# Antibody replacements against eIF3m

The target is eukaryotic translation initiation factor 3 subunit M (eIF3m) from Schizosaccharomyces pombe.

Target sequence: DDEQSFAFLLEAVKMDNSTADEAVRELVQRAVNSPKYFFFDDIVTLPPVQQLEQSTLQLLGILSGGMTDDYVSWVAENHAHCQHQKFDEDAIARKMKLLTIASLATQAPNNTLSYGDVAKSLKIDENEVELWIIDVIRAGLVEGRMSQLTKTLSIHRSSY

Starting antibody Fv, with heavy (HC) and light (LC) chains each numbered sequentially: VH: EVTLKESGPALVKPTQTLTLTCTFSGFSLSDRGVAVGWIRQPPGKALEWLAHILYNDDKYYNPSLKNRLTISKDTSKNQVVLTMTNMDPVDTATYYCARLDLAYMDVWGQGTMVTVSS VL: DIQMTQSPSSLSASVGDRVTITCLASEDIHSFLAWYQQKPGKAPKLLIYAASSLQSGVPSRFSGSGSGTDYTLTISSLQPEDFATYYCQQGYAIPRTFGGGTKVEIK

Computed backbone of the complex, before any changes:
Amino acid sequence: DDEQSFAFLLEAVKMDNSTADEAVRELVQRAVNSPKYFFFDDIVTLPPVQQLEQSTLQLLGILSGGMTDDYVSWVAENHAHCQHQKFDEDAIARKMKLLTIASLATQAPNNTLSYGDVAKSLKIDENEVELWIIDVIRAGLVEGRMSQLTKTLSIHRSSY
Amino acid sequence: EVTLKESGPALVKPTQTLTLTCTFSGFSLSDRGVAVGWIRQPPGKALEWLAHILYNDDKYYNPSLKNRLTISKDTSKNQVVLTMTNMDPVDTATYYCARLDLAYMDVWGQGTMVTVSS
Amino acid sequence: DIQMTQSPSSLSASVGDRVTITCLASEDIHSFLAWYQQKPGKAPKLLIYAASSLQSGVPSRFSGSGSGTDYTLTISSLQPEDFATYYCQQGYAIPRTFGGGTKVEIK
Repeated sequence: DDEQSFAFLLEAVKMDNSTADEAVRELVQRAVNSPKYFFFDDIVTLPPVQQLEQSTLQLLGILSGGMTDDYVSWVAENHAHCQHQKFDEDAIARKMKLLTIASLATQAPNNTLSYGDVAKSLKIDENEVELWIIDVIRAGLVEGRMSQLTKTLSIHRSSY
Repeated sequence: EVTLKESGPALVKPTQTLTLTCTFSGFSLSDRGVAVGWIRQPPGKALEWLAHILYNDDKYYNPSLKNRLTISKDTSKNQVVLTMTNMDPVDTATYYCARLDLAYMDVWGQGTMVTVSS
Repeated sequence: DIQMTQSPSSLSASVGDRVTITCLASEDIHSFLAWYQQKPGKAPKLLIYAASSLQSGVPSRFSGSGSGTDYTLTISSLQPEDFATYYCQQGYAIPRTFGGGTKVEIK
């Protein structure tokens, strides 16, 4: 029932701009750590969230529109902040790779995303790319078809 | 080849403002993940990190000096500028600029000695 | 601020010796640690990053180890060009902080 309590918390913060600081921080912590939550525009724009510390707002901005490299640079400045806020750096790194693929898919010319471009953007071995693409499809962020022959993803739909 | 070079005055009087320029080549501060920073070393003493600026214009300052420091960049000129106000003789040091790869200073300039004296 | 304590502050050694330098952080820095070498009149040079990763172009006789608060730089067989001052630096928190240095001198 963690999904129902998260949804309730999100709706409570949306409806009441004077929501207690503890509840706002819990919402953010759960969202950034969750392997199932991807749409940070809904959170970053909330007035009580906008009152949080600058480091947290930077992270939410990266999650709403940045790439893996933006997160890697941010976390290098913010390891202690993540420890204090109980942000799971590895969970967020994984989420950023999925969001990066989704962003690349949305921008891909001719709805075709090469494995080489994915590998370069994520700084991974090309042999690992298909596993990440499977995960981004399972997350509901991208619909498409992989081709081993051409080493590409043909994009049918991108939700991101 | 990556290089950085510091320029600025060798002598500054107490209360004056120090302005140091780092001119670099072999990389661009528009490259994602890149940062340039300033570190000083008083004669015979340990290194002290001062400030750095990232490709996206995010800036970080040593809290002990926060109200005295300003860092800025000019990406088109490959320059980073540090301004330090209200100089005092204890600020006498060699000032280095360096490229940061994440948290680590992977290439350093040769340094410039700044003496603060009446 | 995270305080970095290096020991020893100086040591004397002969060419060929194994040298070990210790760096203690005042709190867990999660292996976000670098080692630098500085020769007189020169800028520091990065040797080791992320506690144990060797920077490109650095000889393999240099190695780093440790975790948590305790970190070590080792030079397996000291060479004439290794006589210098060595500094550790934590990359975990702002402000970035350095150890006080260890001067390695010829015996």

All structures and binding effects described here are computed, not measured.

## HC His52Glu + HC Tyr60Arg + LC Phe32Asn

Is this candidate predicted to bind better than the starting design, worse, or the same? Far worse.

Initially, HC His52 hydrogen-bonds to target Glu77, HC Tyr60 rests against that same glutamate, and LC Phe32 lies against target His79. The candidate cannot be placed reliably, so its contacts are unknown. A new carboxylate beside target Glu77 could repel it, but losing the aromatic rings may also matter. The starting design remains the current lead.

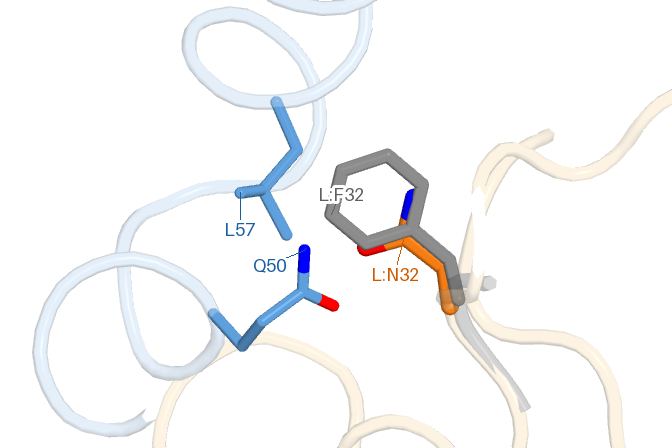
LC Phe32Asn near target Gln50 and Leu57, with the old binder laid onto the new pose (old side chain gray, new orange, target residues blue). Throughout, dashed lines are the polar contacts of just the one model drawn; a bond that most other predictions lack is treated as absent in the text.

## HC His52Asn + HC Tyr55Trp + LC Gly91Ser

If these replacements were made, would predicted binding suffer? No, it would improve.

HC Asn52 keeps the hydrogen bond to target Glu77, though not the histidine's packing. HC Trp55 trades the tyrosine's hydrogen bond to target Asp70 for one to Ser73, and spreads its larger ring against Asp69 and Asp70. LC residue 91 only grazes the target, before and after.

Elsewhere, HC Arg32 gains a salt bridge to target Asp69, HC Leu54 meets target Ser73, and HC Ala103 meets target Ala76, while HC Leu102 leaves target Val72. The tryptophan plausibly contributes, but no single replacement can take the credit. This candidate becomes the current lead.

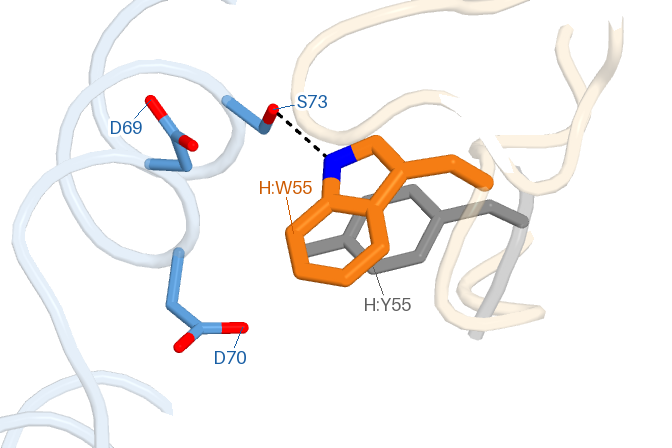
HC Tyr55Trp with target Asp69, Asp70 and Ser73.

## HC Asn52His + HC Trp55Phe + LC Ser91Gly

Do these replacements loosen the binder's modelled hold? Yes, greatly.

No trustworthy pose emerges. Two of the replacements restore original residues, so this is the starting design with phenylalanine at HC 55. Phenylalanine cannot donate the hydrogen bond that tyrosine and tryptophan each supply there, which may add to the cost of undoing the earlier changes. The current lead stands.

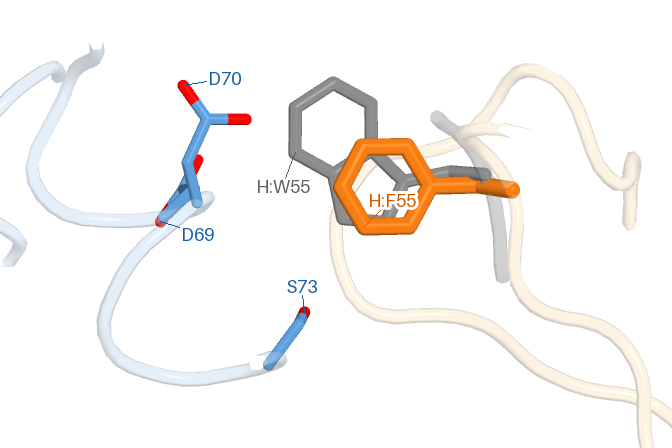
HC Trp55Phe with target Asp69, Asp70 and Ser73.

## HC Tyr60Lys + HC Ala103Ser

Does this pair reduce predicted binding? Yes, sharply.

In the current lead, HC Tyr60 leans on target Glu77 and HC Ala103 on target Ala76. Lysine might seem a natural partner for glutamate, but a flexible chain cannot reproduce a ring's flat surface. The new arrangement is too uncertain to show which replacement is responsible, and neither is kept.

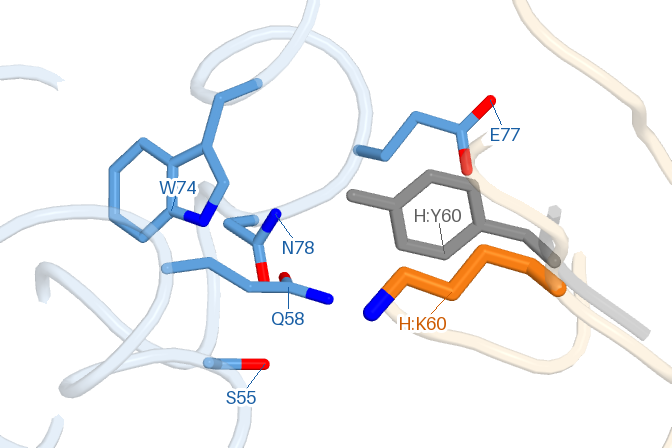
HC Tyr60Lys with target residues including Trp74, Glu77 and Asn78.

## HC Asn52His + LC Ser91Arg

Does this combination raise, lower or preserve computed binding? It lowers it substantially.

HC Asn52 hydrogen-bonds to target Glu77 in the current lead, while LC Ser91 just brushes target Ala76 and His79. The candidate has no dependable pose. Since histidine at HC 52 makes that hydrogen bond in the starting design, crowding by the long, charged arginine is the likelier cause, though it is not tested alone. Both replacements are dropped.

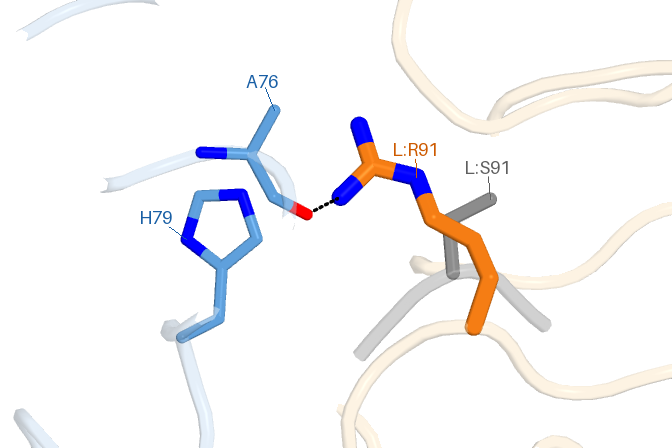
LC Ser91Arg with target Ala76 and His79.

## HC Trp55Ala

Is HC Trp55Ala expected to make the binder stickier? No, far less sticky.

A methyl group can neither cover target Asp69 and Asp70 as the indole does nor hydrogen-bond to Ser73. This replacement alone leaves the binder without a convincing placement, suggesting that HC Trp55 is an anchor. The current lead keeps it.

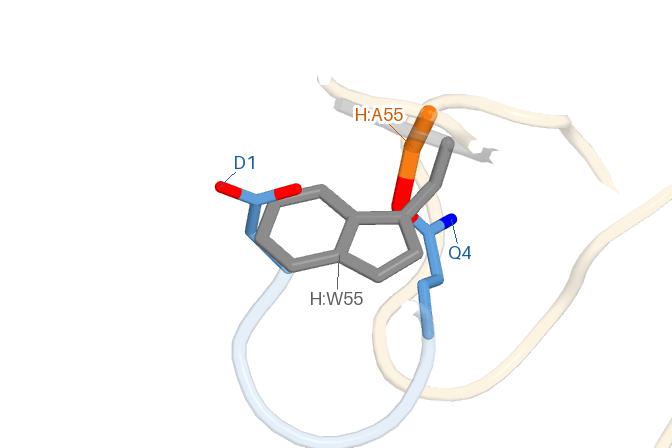
HC Trp55Ala near target Asp1 and Gln4, with the old binder laid onto the new pose.

## HC Ala103Ser + LC His30Asn

Is this candidate's predicted binding better than the current lead's, worse, or the same? About the same.

HC Ser103 exchanges alanine's packing against target Ala76 for a hydrogen bond to its backbone. LC Asn30 loses the histidine's contact with target Gln83 and finds no lasting substitute. Meanwhile, HC Tyr60 gains a hydrogen bond to target Asn78, and LC Arg96 settles against target Glu77.

Gains and losses may cancel. Serine's tolerance here also points to HC Tyr60Lys as the likelier problem in the earlier pair. The current lead is unchanged.

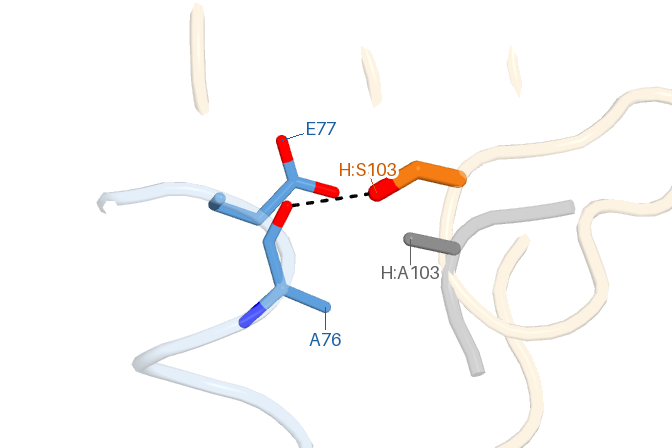
HC Ala103Ser with target Ala76 and Glu77.

## HC Leu54Tyr + HC Ala103Gly

Would modelled binding suffer with these two replacements? No, it would improve greatly.

HC Leu54 touches only target Ser73. Tyrosine keeps that contact and extends to target Glu77, offering both packing and a hydrogen bond, for which its hydroxyl is well suited. HC Gly103 gives up most of the contact with target Ala76, and HC Arg32 gains a backbone hydrogen bond with target Lys123.

The new contacts suggest that tyrosine drives the gain, although glycine could help by letting its loop adjust. Both enter the current lead.

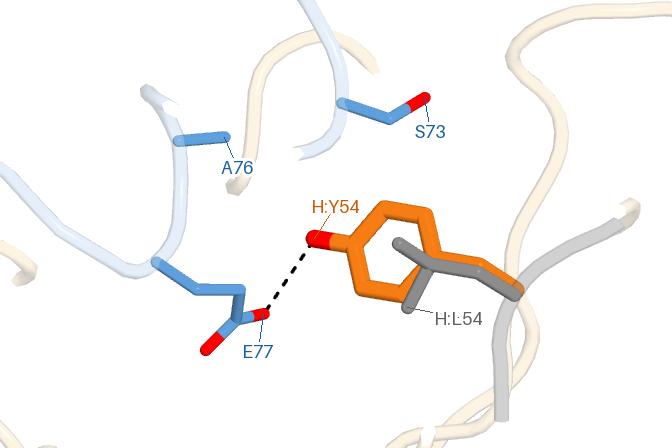
HC Leu54Tyr with target Ser73, Ala76 and Glu77.

## LC Phe32His

Does LC Phe32His weaken the predicted hold on the target? No, the hold is essentially unaffected.

Either ring lies against target His79. The position apparently accepts a smaller, more polar ring, but histidine adds no new interaction. The current lead retains phenylalanine.

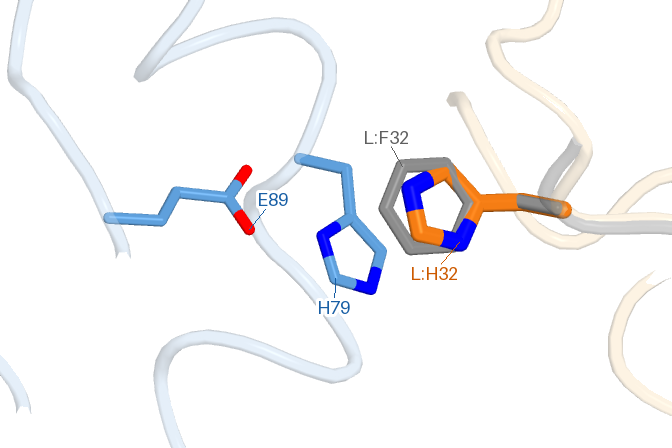
LC Phe32His with target His79 and Glu89.

## HC Arg32Asp + HC Tyr54Leu

Do these replacements reduce computed binding? Yes, by a wide margin.

HC Arg32 forms salt bridges with target Asp69 and Asp70, so aspartate would bring a like charge to an acidic patch. Leucine at HC 54 cannot make the tyrosine's hydrogen bond to target Glu77. Both probably hurt, but their effects are not separated and the resulting pose is unreliable. Neither is carried forward.

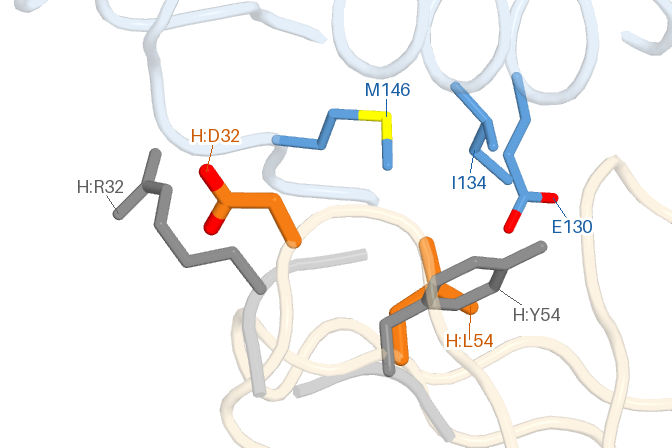
HC Arg32Asp + HC Tyr54Leu near target Glu130, Ile134 and Met146, with the old binder laid onto the new pose.

## LC Tyr92Asn

Does LC Tyr92Asn raise, lower or preserve predicted binding? It roughly preserves it.

The tyrosine's packing against target His79, Ala80 and Gln83 disappears, but the backbone-to-backbone hydrogen bond with Ala80 survives. LC Asn92 and LC His30 both gain hydrogen bonds to target Gln83, which may compensate for the missing ring. The current lead stays as it is.

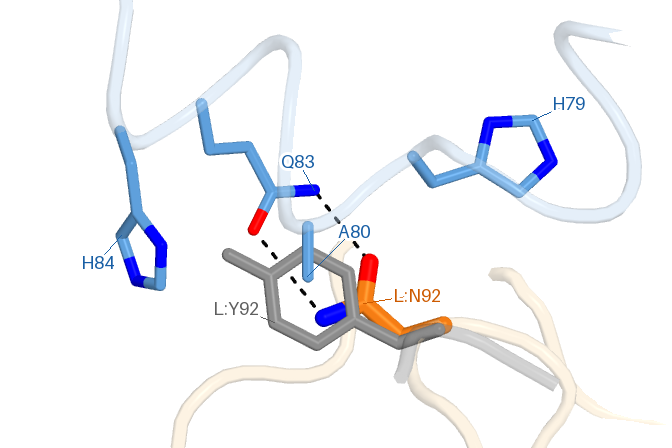
LC Tyr92Asn with target His79, Ala80, Gln83 and His84.

## LC Arg96Tyr

Is the binder expected to be stickier with LC Arg96Tyr? No, much less sticky.

Tyrosine keeps the arginine's hydrogen bond to the backbone of target Ala76, and LC Ile94 even gains contact with target Glu77. However, the salt bridge to Glu77 becomes a hydrogen bond from a neutral group. Positive charge therefore seems important here, and the current lead keeps arginine.

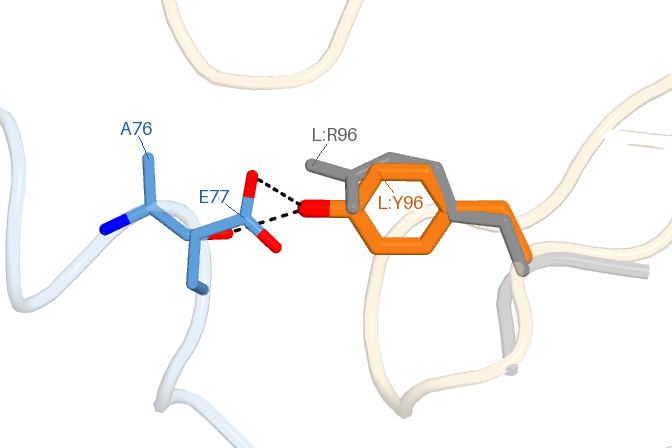
LC Arg96Tyr with target Ala76 and Glu77.

## LC Phe32Tyr

Is the LC Phe32Tyr candidate modelled to bind better than the current lead, worse, or the same? Slightly better.

The ring still rests against target His79, and the residue now hydrogen-bonds to target His79 and Glu89. The added hydroxyl apparently provides a reach that phenylalanine and histidine lack. The gain may be small because these polar groups must give up bonds to water. This candidate becomes the current lead.

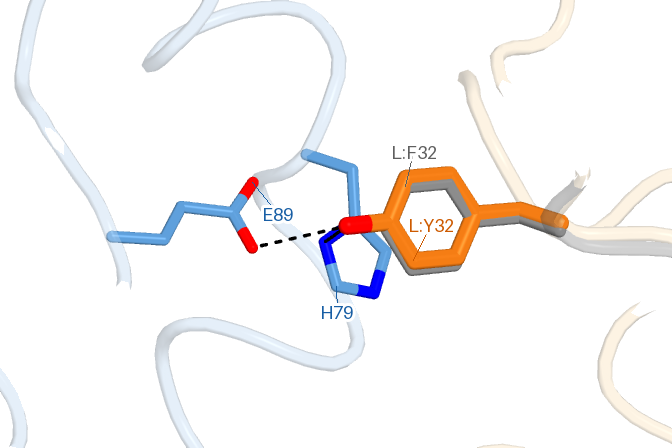
LC Phe32Tyr with target His79 and Glu89.

## HC Trp55Ser + HC Gly103Tyr

If this pair were introduced, would predicted binding suffer? Yes, severely.

Serine is probably too short to reproduce HC Trp55's contacts with target Asp69, Asp70 and Ser73, echoing the alanine result. Tyrosine at HC 103 adds bulk near target Ala76, where there may be little room. With no credible pose, neither explanation can be confirmed, and the current lead stands.

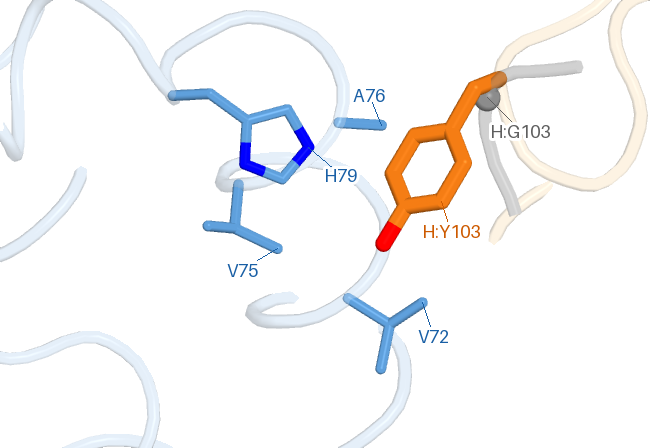
HC Gly103Tyr with target Val72, Val75, Ala76 and His79.

## What the target wants from a binder

The best design overall carries HC His52Asn + HC Leu54Tyr + HC Tyr55Trp + HC Ala103Gly + LC Phe32Tyr + LC Gly91Ser. It is predicted to bind far better than the start, and its interface is modelled with confidence.

Final sequence: VH: EVTLKESGPALVKPTQTLTLTCTFSGFSLSDRGVAVGWIRQPPGKALEWLANIYWNDDKYYNPSLKNRLTISKDTSKNQVVLTMTNMDPVDTATYYCARLDLGYMDVWGQGTMVTVSS VL: DIQMTQSPSSLSASVGDRVTITCLASEDIHSYLAWYQQKPGKAPKLLIYAASSLQSGVPSRFSGSGSGTDYTLTISSLQPEDFATYYCQQSYAIPRTFGGGTKVEIK

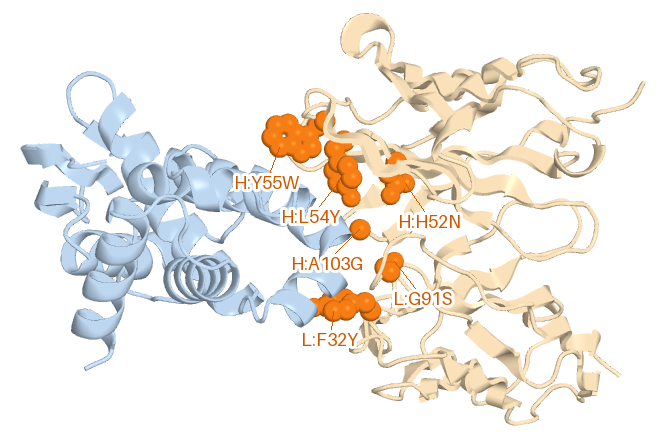
The whole final complex, with the target pale blue, the binder pale orange and side chains that differ from the start as orange spheres.

The predictions favor positive charge facing the target's acidic helical surface: HC Arg32 at target Asp69 and Asp70, and LC Arg96 at target Glu77. Around that glutamate, they favor hydrogen-bond donors and rings, supplied by HC Asn52, HC Tyr54 and HC Tyr60. At HC 55 they favor a large aromatic donor, with tryptophan covering both target aspartates while bonding to Ser73.

The region around target His79 appears more forgiving. LC 32 accepts several rings, with tyrosine slightly ahead, and LC 92 accepts tyrosine or asparagine. Small residues appear to suit HC 103 and LC 91.

The clearest things to avoid, by these predictions, are stripping the ring from HC Trp55 and removing the charge of LC Arg96. Acidic residues at HC 32 or HC 52, basic residues at HC 60, and bulk at HC 103 or LC 91 also look unfavorable, although each appears only alongside other replacements.